Designing a minibinder against a DivIVA domain-containing protein

The target is a DivIVA domain-containing protein from Nocardioides.

Target sequence: MALSPHDIESQRFTPVRLRHGYEMSAVDELLDQASAAHTALIQENDDLEARRVDPREVPGGPATMRVMRPEAVREARFEQVRWREGYDIGEVDDFLAAVEASLRELHQRNDALHRG

Starting binder: MVKLSVEGMKAKVGGLPLTEILLEAIPPRQLPERLKYNVHAIFGEKLRIIYIAVYDRETKKLSIYGPEGLLENKEFRRFLERRIREYVER

Folding the sequences together gives this model.
């Protein structure tokens, strides 16, 4: 089941200082991209499922071709920090796995809706 | 939500003109300097494109994320950035 933009925006991570953590702004930037992609895909998928829009008439083409792809989440790398607060690495990795799976589900659904 | 002026912007999507831009604040996750908004761009009062804008109060950097297309138009992007900065820096 796909995450919502709210799930992504509200996710919190334990700050760490006495061990390596991921640099917080880099993680937040990736999650901002993921949230924007979720918003666009969910909106378009809902419109297509409700038949509020014709797939052939979607301006700019399918959302799946215009937003962040799940591979970008899987391949993301973050600077690690120790001398200042970072996010707990395990928590971020676990959540990003959920984000990747969620994003893949939304892309696959968008693809299917455009194929008919 | 806060309404931004669309005066002077002739952007269109699918033949529909830009009619409204609305900002909806998103609570910061854990970095309070990052002011975040859903940016609702409304065309012809029926088509809605939603972007995420993030303004970092410490660096003054403004980032806008969302579907490719109109965001790659420099005139639209500069207009949108200007309107958002005017609001967040007031």
């Amino acid at each position: 089941m796909a995450l919502s933009p709210h799930d992504i925006e509200s996710q919190r991570f334990t700050p760490v200082r006495l061990r390596h953590g991921y640099e917080m702004s880099a993680v937040d930037e990736l999650l901002d991209q993921a949230s924007a992609a979720h918003t666009a895909l969910i909106q378009e998928n809902d419109d297509l499922e409700a038949r509020r829009v014709d797939p052939r008439e979607v301006p700019g083409g399918p959302a799946t071709m215009r937003v962040m792809r799940p591979e970008a989440v899987r391949e993301a790398r973050f600077e690690q920090v120790r001398w200042r607060e970072g996010y707990d690495i395990g928590e971020v990795d676990d959540f990003l796995a959920a984000v990747e799976a969620s994003l893949r589900e939304l892309h696959q659904r968008n693809d299917a809706l455009h194929r008919g | 939500m806060v309404k931004l002026s669309v005066e002077g912007m002739k952007a269109k999507v699918g033949g529909l003109p830009l009619t409204e831009i609305l900002l909806e604040a998103i609570p910061p996750r854990q970095l309070p300097e990052r002011l975040k908004y859903n940016v609702h761009a409304i065309f012809g009062e029926k088509l809605r494109i939603i972007y995420i804008a993030v303004y970092d109060r410490e660096t003054k950097k403004l980032s806008i994320y969302g579907p490719e297309g109109l965001l790659e138009n420099k005139e639209f992007r500069r207009f949108l950035e200007r309107r958002i900065r005017e609001y967040v820096e007031r």

Every structure and binding outcome here is a computational prediction, not a measurement.

Problem: What happens when the starting binder, our baseline, takes the replacements R29W and P67V?

Solution: Predicted binding is much weaker. In the baseline, the loop residue Arg29 hydrogen-bonds to the target's backbone at Ile8 and Gln11, lies against its Phe13 and Leu31, and forms a salt bridge with its Asp28. Binder Pro67 rests on target Ala40 and Arg66. Tryptophan lacks arginine's charge and valine is shaped differently from proline, but the mutant cannot be placed reliably, and either could be responsible.

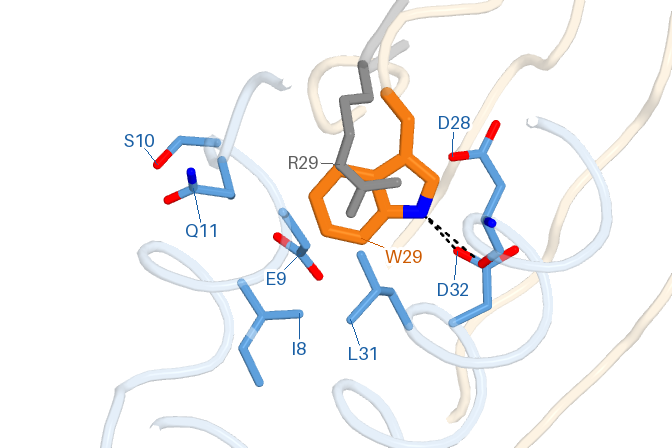
R29W near target Ile8, Gln11 and Asp28, with the old side chain gray, the new one orange and target residues blue. Only one of the repeated predictions is pictured each time, with dashes for its possible hydrogen bonds; the description keeps to bonds found in a majority of the models.

Problem: How does the binder fare with A11V, N38Y and D56N?

Solution: The modelled interaction gets stronger. Positions 11 and 56 make no lasting target contact before or after. On strand 3, Asn38 also stands clear, whereas the longer Tyr38 grazes target Pro5, Glu9, Ser35 and Thr39. Binder Leu47 also settles against target Pro59. The added coverage may help, though no single replacement can be credited. All three enter the baseline.

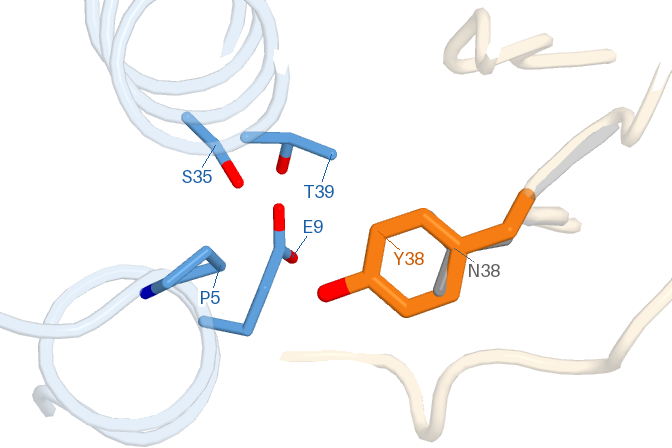
N38Y with target Pro5, Glu9, Ser35 and Thr39.

Problem: What do G14N, E45P and I52T do together?

Solution: They are predicted to weaken binding. In its loop, Asn14 improves on glycine's faint contact with target Pro59 and hydrogen-bonds to the backbone of target Glu57. Position 45 stays off the target. On strand 4, however, Ile52 covers the target's helical Ser35 and Ala36, while the smaller, polar threonine only brushes Ala36. Losing that nonpolar cover plausibly outweighs the new hydrogen bond. The baseline stands.

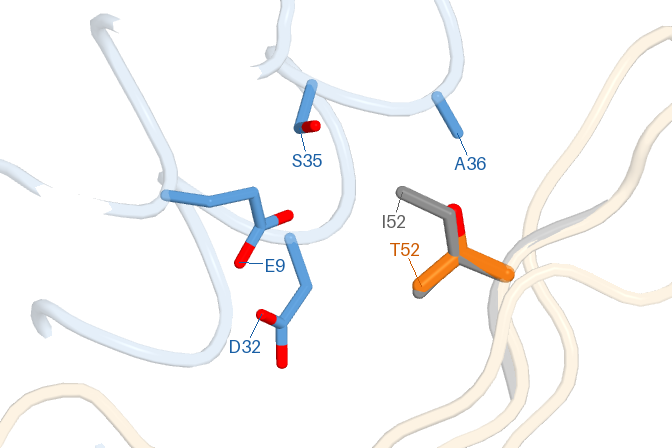
I52T with target Glu9, Asp32, Ser35 and Ala36.

Problem: Suppose the baseline receives R29E, I50H and Y65N. What follows?

Solution: Predicted binding is far weaker, and no dependable complex emerges. Glutamate puts a negative charge where Arg29 pairs with target Asp28, and its carboxylate cannot donate hydrogen bonds to the target's backbone. The mutant also gives up Ile50, which lies on target Thr39, and the strand 5 ring of Tyr65, which covers target Asp32 and Gln33. Any of these could matter, and none is kept.

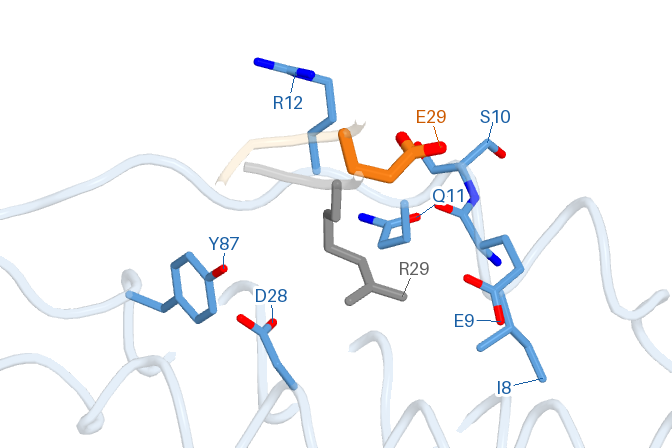
R29E with target Ile8, Gln11, Arg12 and Asp28.

Problem: Where do V13D, L31P and K61Y take the design?

Solution: The modelled interaction gets weaker. Val13 sits against target Pro59, which the charged aspartate hardly reaches. Binder Leu31 rests on target Met24 and Ser25, and proline loses both. Tyr61 drops lysine's marginal contact with target Glu29. Although binder Gln30 gains a hydrogen bond to target Asp28, Arg29 loses its hold on target Gln11 and Phe13 and sits near the like charge of target Arg12. Proline may distort this loop, but its effect is not isolated. The baseline is unchanged.

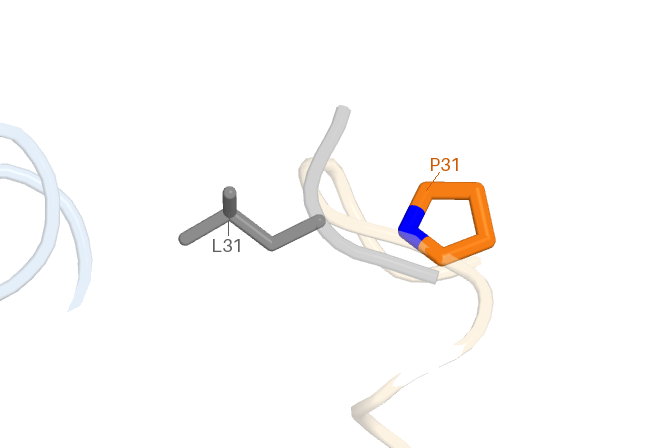
L31P, with the old binder laid onto the new pose and no target residue close enough to draw.

Problem: What is the effect of pairing E45P with Y51H?

Solution: Predicted binding is stronger. Neither loop position 45 nor strand position 51 holds a target contact, before or after. Elsewhere, binder Pro67 shifts from target Arg66 to Met65 and Val67, and binder Glu68 gains a salt bridge with that arginine. The effect is presumably indirect, perhaps through the binder's shape. E45P also appears in the earlier mutant with G14N and I52T, which shows that a group's outcome is no verdict on each member. Both replacements are carried forward.

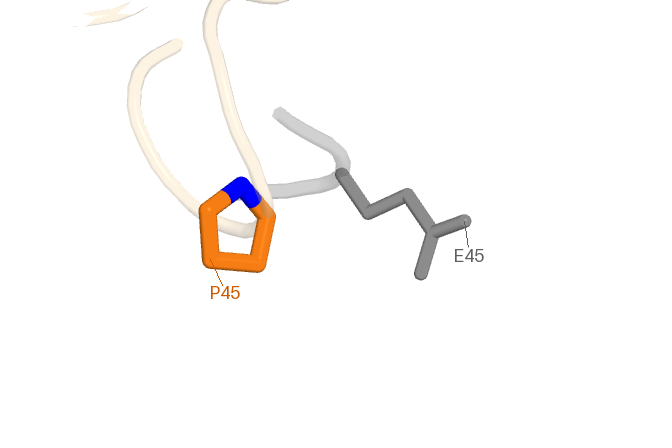
E45P, with no target residue close enough to draw.

Problem: How does the new baseline respond to R34H and E68Y?

Solution: The modelled interaction gets much weaker, leaving no trustworthy placement. Arg34, on strand 3, forms salt bridges with target Asp28 and Asp32. Glu68, on helix 1, meets target Arg66 through a salt bridge, side-chain contact and a hydrogen bond between backbones. Histidine is shorter than arginine and mostly neutral, and tyrosine is uncharged, so the likely cost is lost charge pairing at one or both sites. The mutant is set aside.

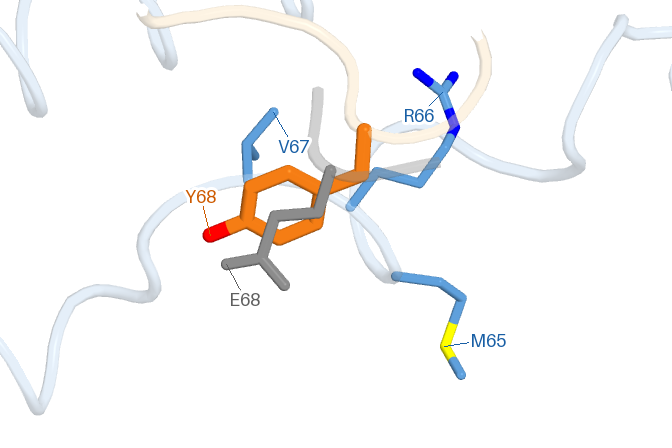
E68Y with target Met65, Arg66 and Val67.

Problem: What comes of Q30G, L31S and P67A?

Solution: This set is predicted to weaken binding greatly. Gln30 lies against target Arg12 and Tyr87 and hydrogen-bonds to the backbone of target Phe13, all of which glycine loses. Ser31 trades leucine's contacts with target Met24 and Ser25 for a glancing one with Asp28. Ala67 keeps target Met65 but not Ala40 or Val67. Binder Arg29 also loosens, and closer contact by Tyr38 does not compensate. These smaller side chains probably leave too much surface uncovered. The baseline stays.

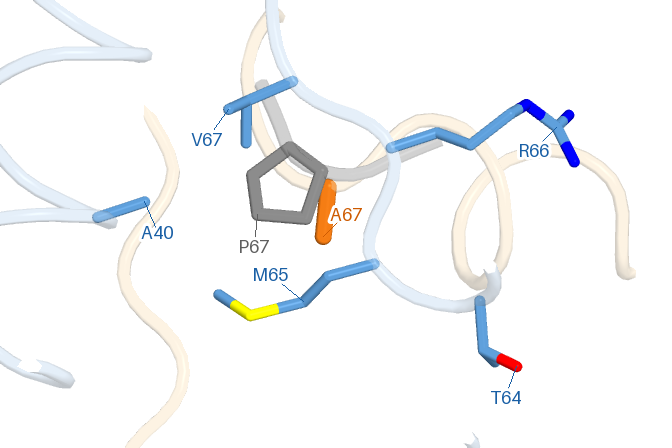
P67A with target Ala40, Met65, Arg66 and Val67.

Problem: What should we expect from K46D, R48N and I49V?

Solution: Predicted binding is much weaker, and the binder's position becomes uncertain. The baseline contacts here are modest: Lys46 skims target Glu57 and Val58, Ile49 skims target Thr64, and the backbone of Arg48 hydrogen-bonds to target Gln43. Aspartate might be repelled by Glu57, but these contacts do not explain so large a loss. Nothing is carried forward.

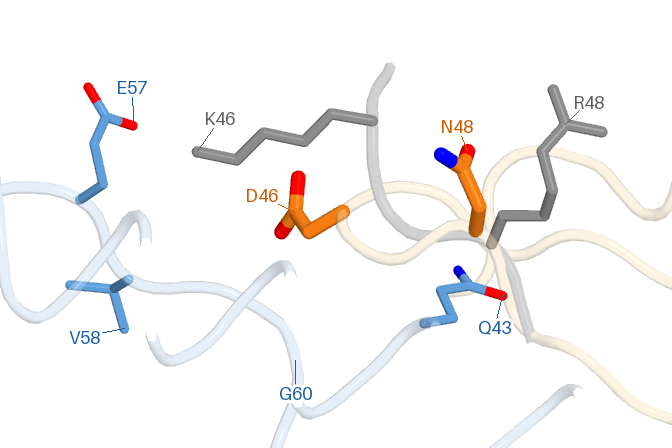
R48N and K46D with target Gln43, Glu57, Val58 and Gly60, the mutant laid onto the baseline's pose.

Problem: How do R29L, L31V and P67L change the picture?

Solution: The modelled interaction gets far weaker, with no credible pose to inspect. Leucine cannot supply Arg29's side-chain hydrogen bonds or its salt bridge to target Asp28. Valine has less reach than binder Leu31 toward target Met24 and Ser25, and Leu67 removes the proline ring that lies on target Ala40, Met65 and Val67. This mutant cannot separate those effects, and it is dropped.

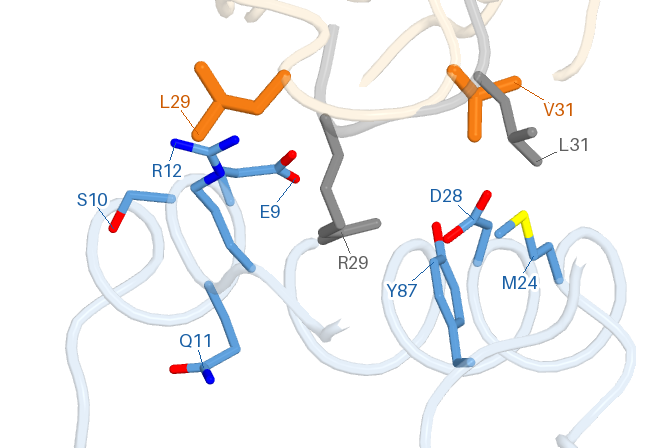
R29L and L31V with target Gln11, Arg12, Met24 and Asp28.

Problem: What does R29L do by itself?

Solution: On its own, it is predicted to weaken binding sharply. Leu29 holds none of arginine's target contacts. Binder Leu31 also leaves target Met24 and Ser25, and new contacts with target Thr39 and Gln43 do not make up the difference. Arg29 appears to anchor its loop through length, positive charge and hydrogen-bond donation, a reading that also fits the mutants carrying tryptophan and glutamate. The baseline keeps its arginine.

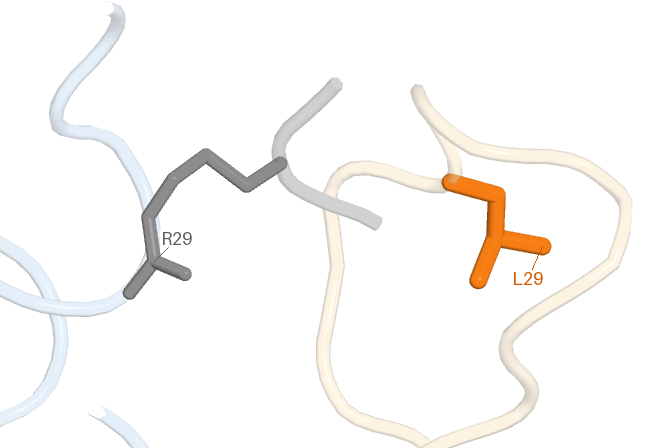
R29L, with the old binder laid onto the new pose and no target residue close enough to draw.

Problem: What happens with L47N and E68Q?

Solution: Predicted binding is far weaker, and the complex cannot be modelled with confidence. Leu47, on strand 4, only brushes target Gly60 in this baseline, and asparagine makes that position polar. Glutamine keeps Glu68's size but lacks the charge that pairs with target Arg66. Losing that salt bridge is a plausible cause, though L47N may contribute. Neither is retained.

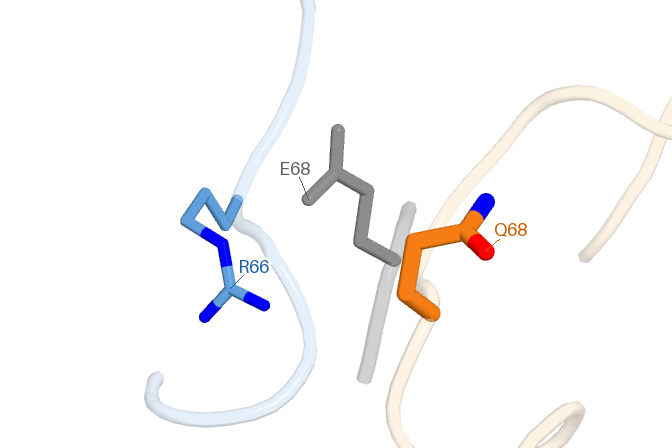
E68Q with target Arg66, the mutant laid onto the baseline's pose.

Problem: How does the design fare with E68D and E72L, both on helix 1?

Solution: The modelled interaction gets weaker. Glu68 and Glu72 each form a salt bridge with target Arg66. Asp68 keeps the backbone hydrogen bond but loses the side-chain contacts, probably because it is too short, and Leu72 makes no lasting contact. The drop is milder than in the mutants with tyrosine or glutamine at 68, perhaps because a negative charge remains nearby, although the accompanying replacements differ. Both glutamates stay.

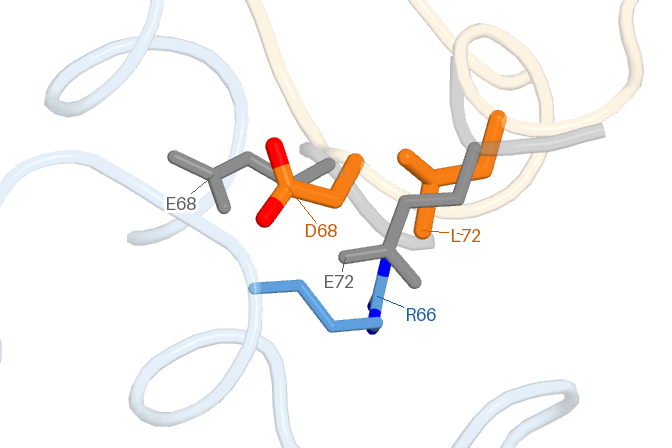
E68D and E72L with target Arg66.

Problem: What is the result of E68H alone?

Solution: Predicted binding is much weaker. His68 still lies against target Arg66, keeps the hydrogen bond between backbones, and adds side-chain hydrogen bonds to the target's backbone at Met65 and Arg66. Yet its salt bridge is gone, and so is that of binder Glu72. Extra hydrogen bonds seem a poor substitute for an acid beside this arginine. The baseline holds.

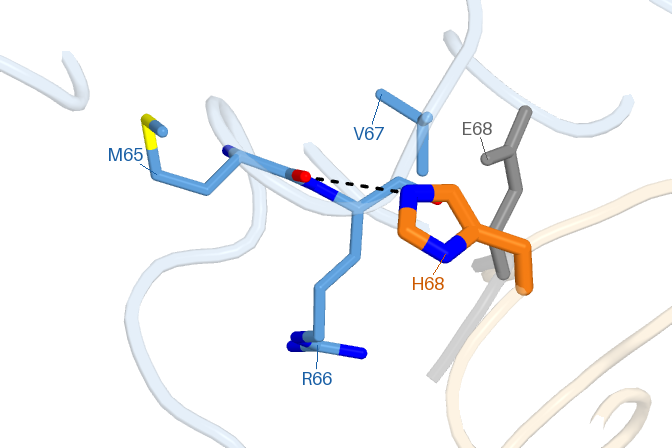
E68H with target Met65, Arg66 and Val67.

Problem: What does Y65W do on strand 5?

Solution: Predicted binding is about the same. Tryptophan preserves tyrosine's contacts with target Asp32 and Gln33 and extends to target Glu29, while binder Ile50 picks up target Gln43. Either aromatic ring seems able to cover this stretch of helix, and the extra contact brings no clear benefit. Tyr65 remains.

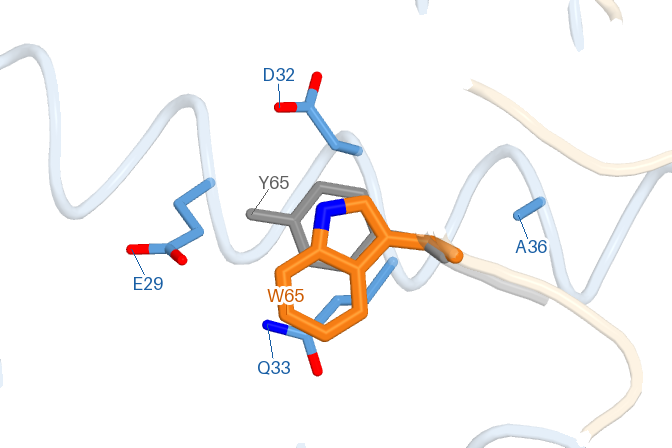
Y65W with target Glu29, Asp32, Gln33 and Ala36.

Problem: What follows from L16E?

Solution: This replacement is predicted to strengthen binding. Neither leucine nor glutamate at this loop position holds a target contact, and the only change noted at the interface is that binder Pro67 leaves target Met65. The contacts do not explain the gain. L16E joins the baseline.

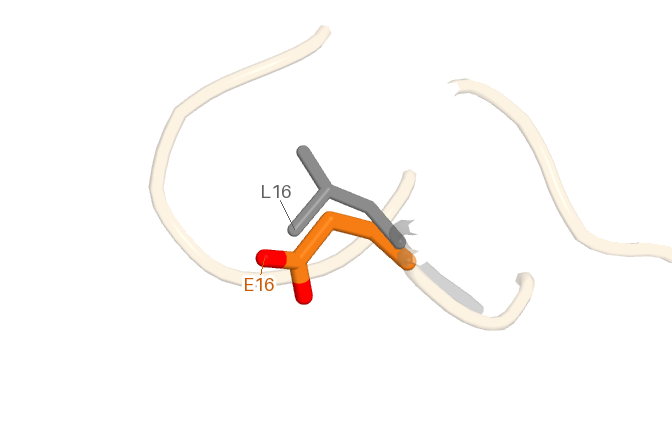
L16E, with no target residue close enough to draw.

The best design overall carries A11V, L16E, N38Y, E45P, Y51H and D56N. Its predicted binding is much stronger than the starting binder's, and its interface is modelled with confidence.

Final binder: MVKLSVEGMKVKVGGEPLTEILLEAIPPRQLPERLKYYVHAIFGPKLRIIHIAVYNRETKKLSIYGPEGLLENKEFRRFLERRIREYVER

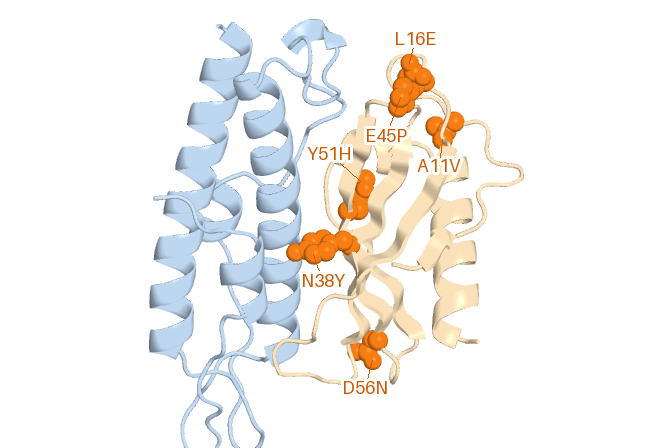
The whole final complex, with the target pale blue, the binder pale orange and the side chains that differ from the start as orange spheres.

What does this target want from a binder? The predictions most clearly favor arginine at binder position 29, reaching target Asp28 and the backbone at Ile8 and Gln11, and glutamate at 68, facing target Arg66. The final model extends this charge matching: binder Glu72 also pairs with Arg66, while binder Arg34, Lys36 and Lys46 meet the target's acidic Asp28, Asp32, Glu9 and Glu57.

With less certainty, since these positions change only in groups, the predictions favor Gln30 for its hydrogen bond to the target's backbone, and nonpolar side chains at Val13, Leu31, Leu47, Ile50, Ile52 and Pro67. Position 65 accepts tyrosine or tryptophan. The models argue against removing or reversing the paired charges, and against making the nonpolar contacts smaller or more polar. The predicted gains come from positions with little or no direct contact, while the main interface side chains stay in place.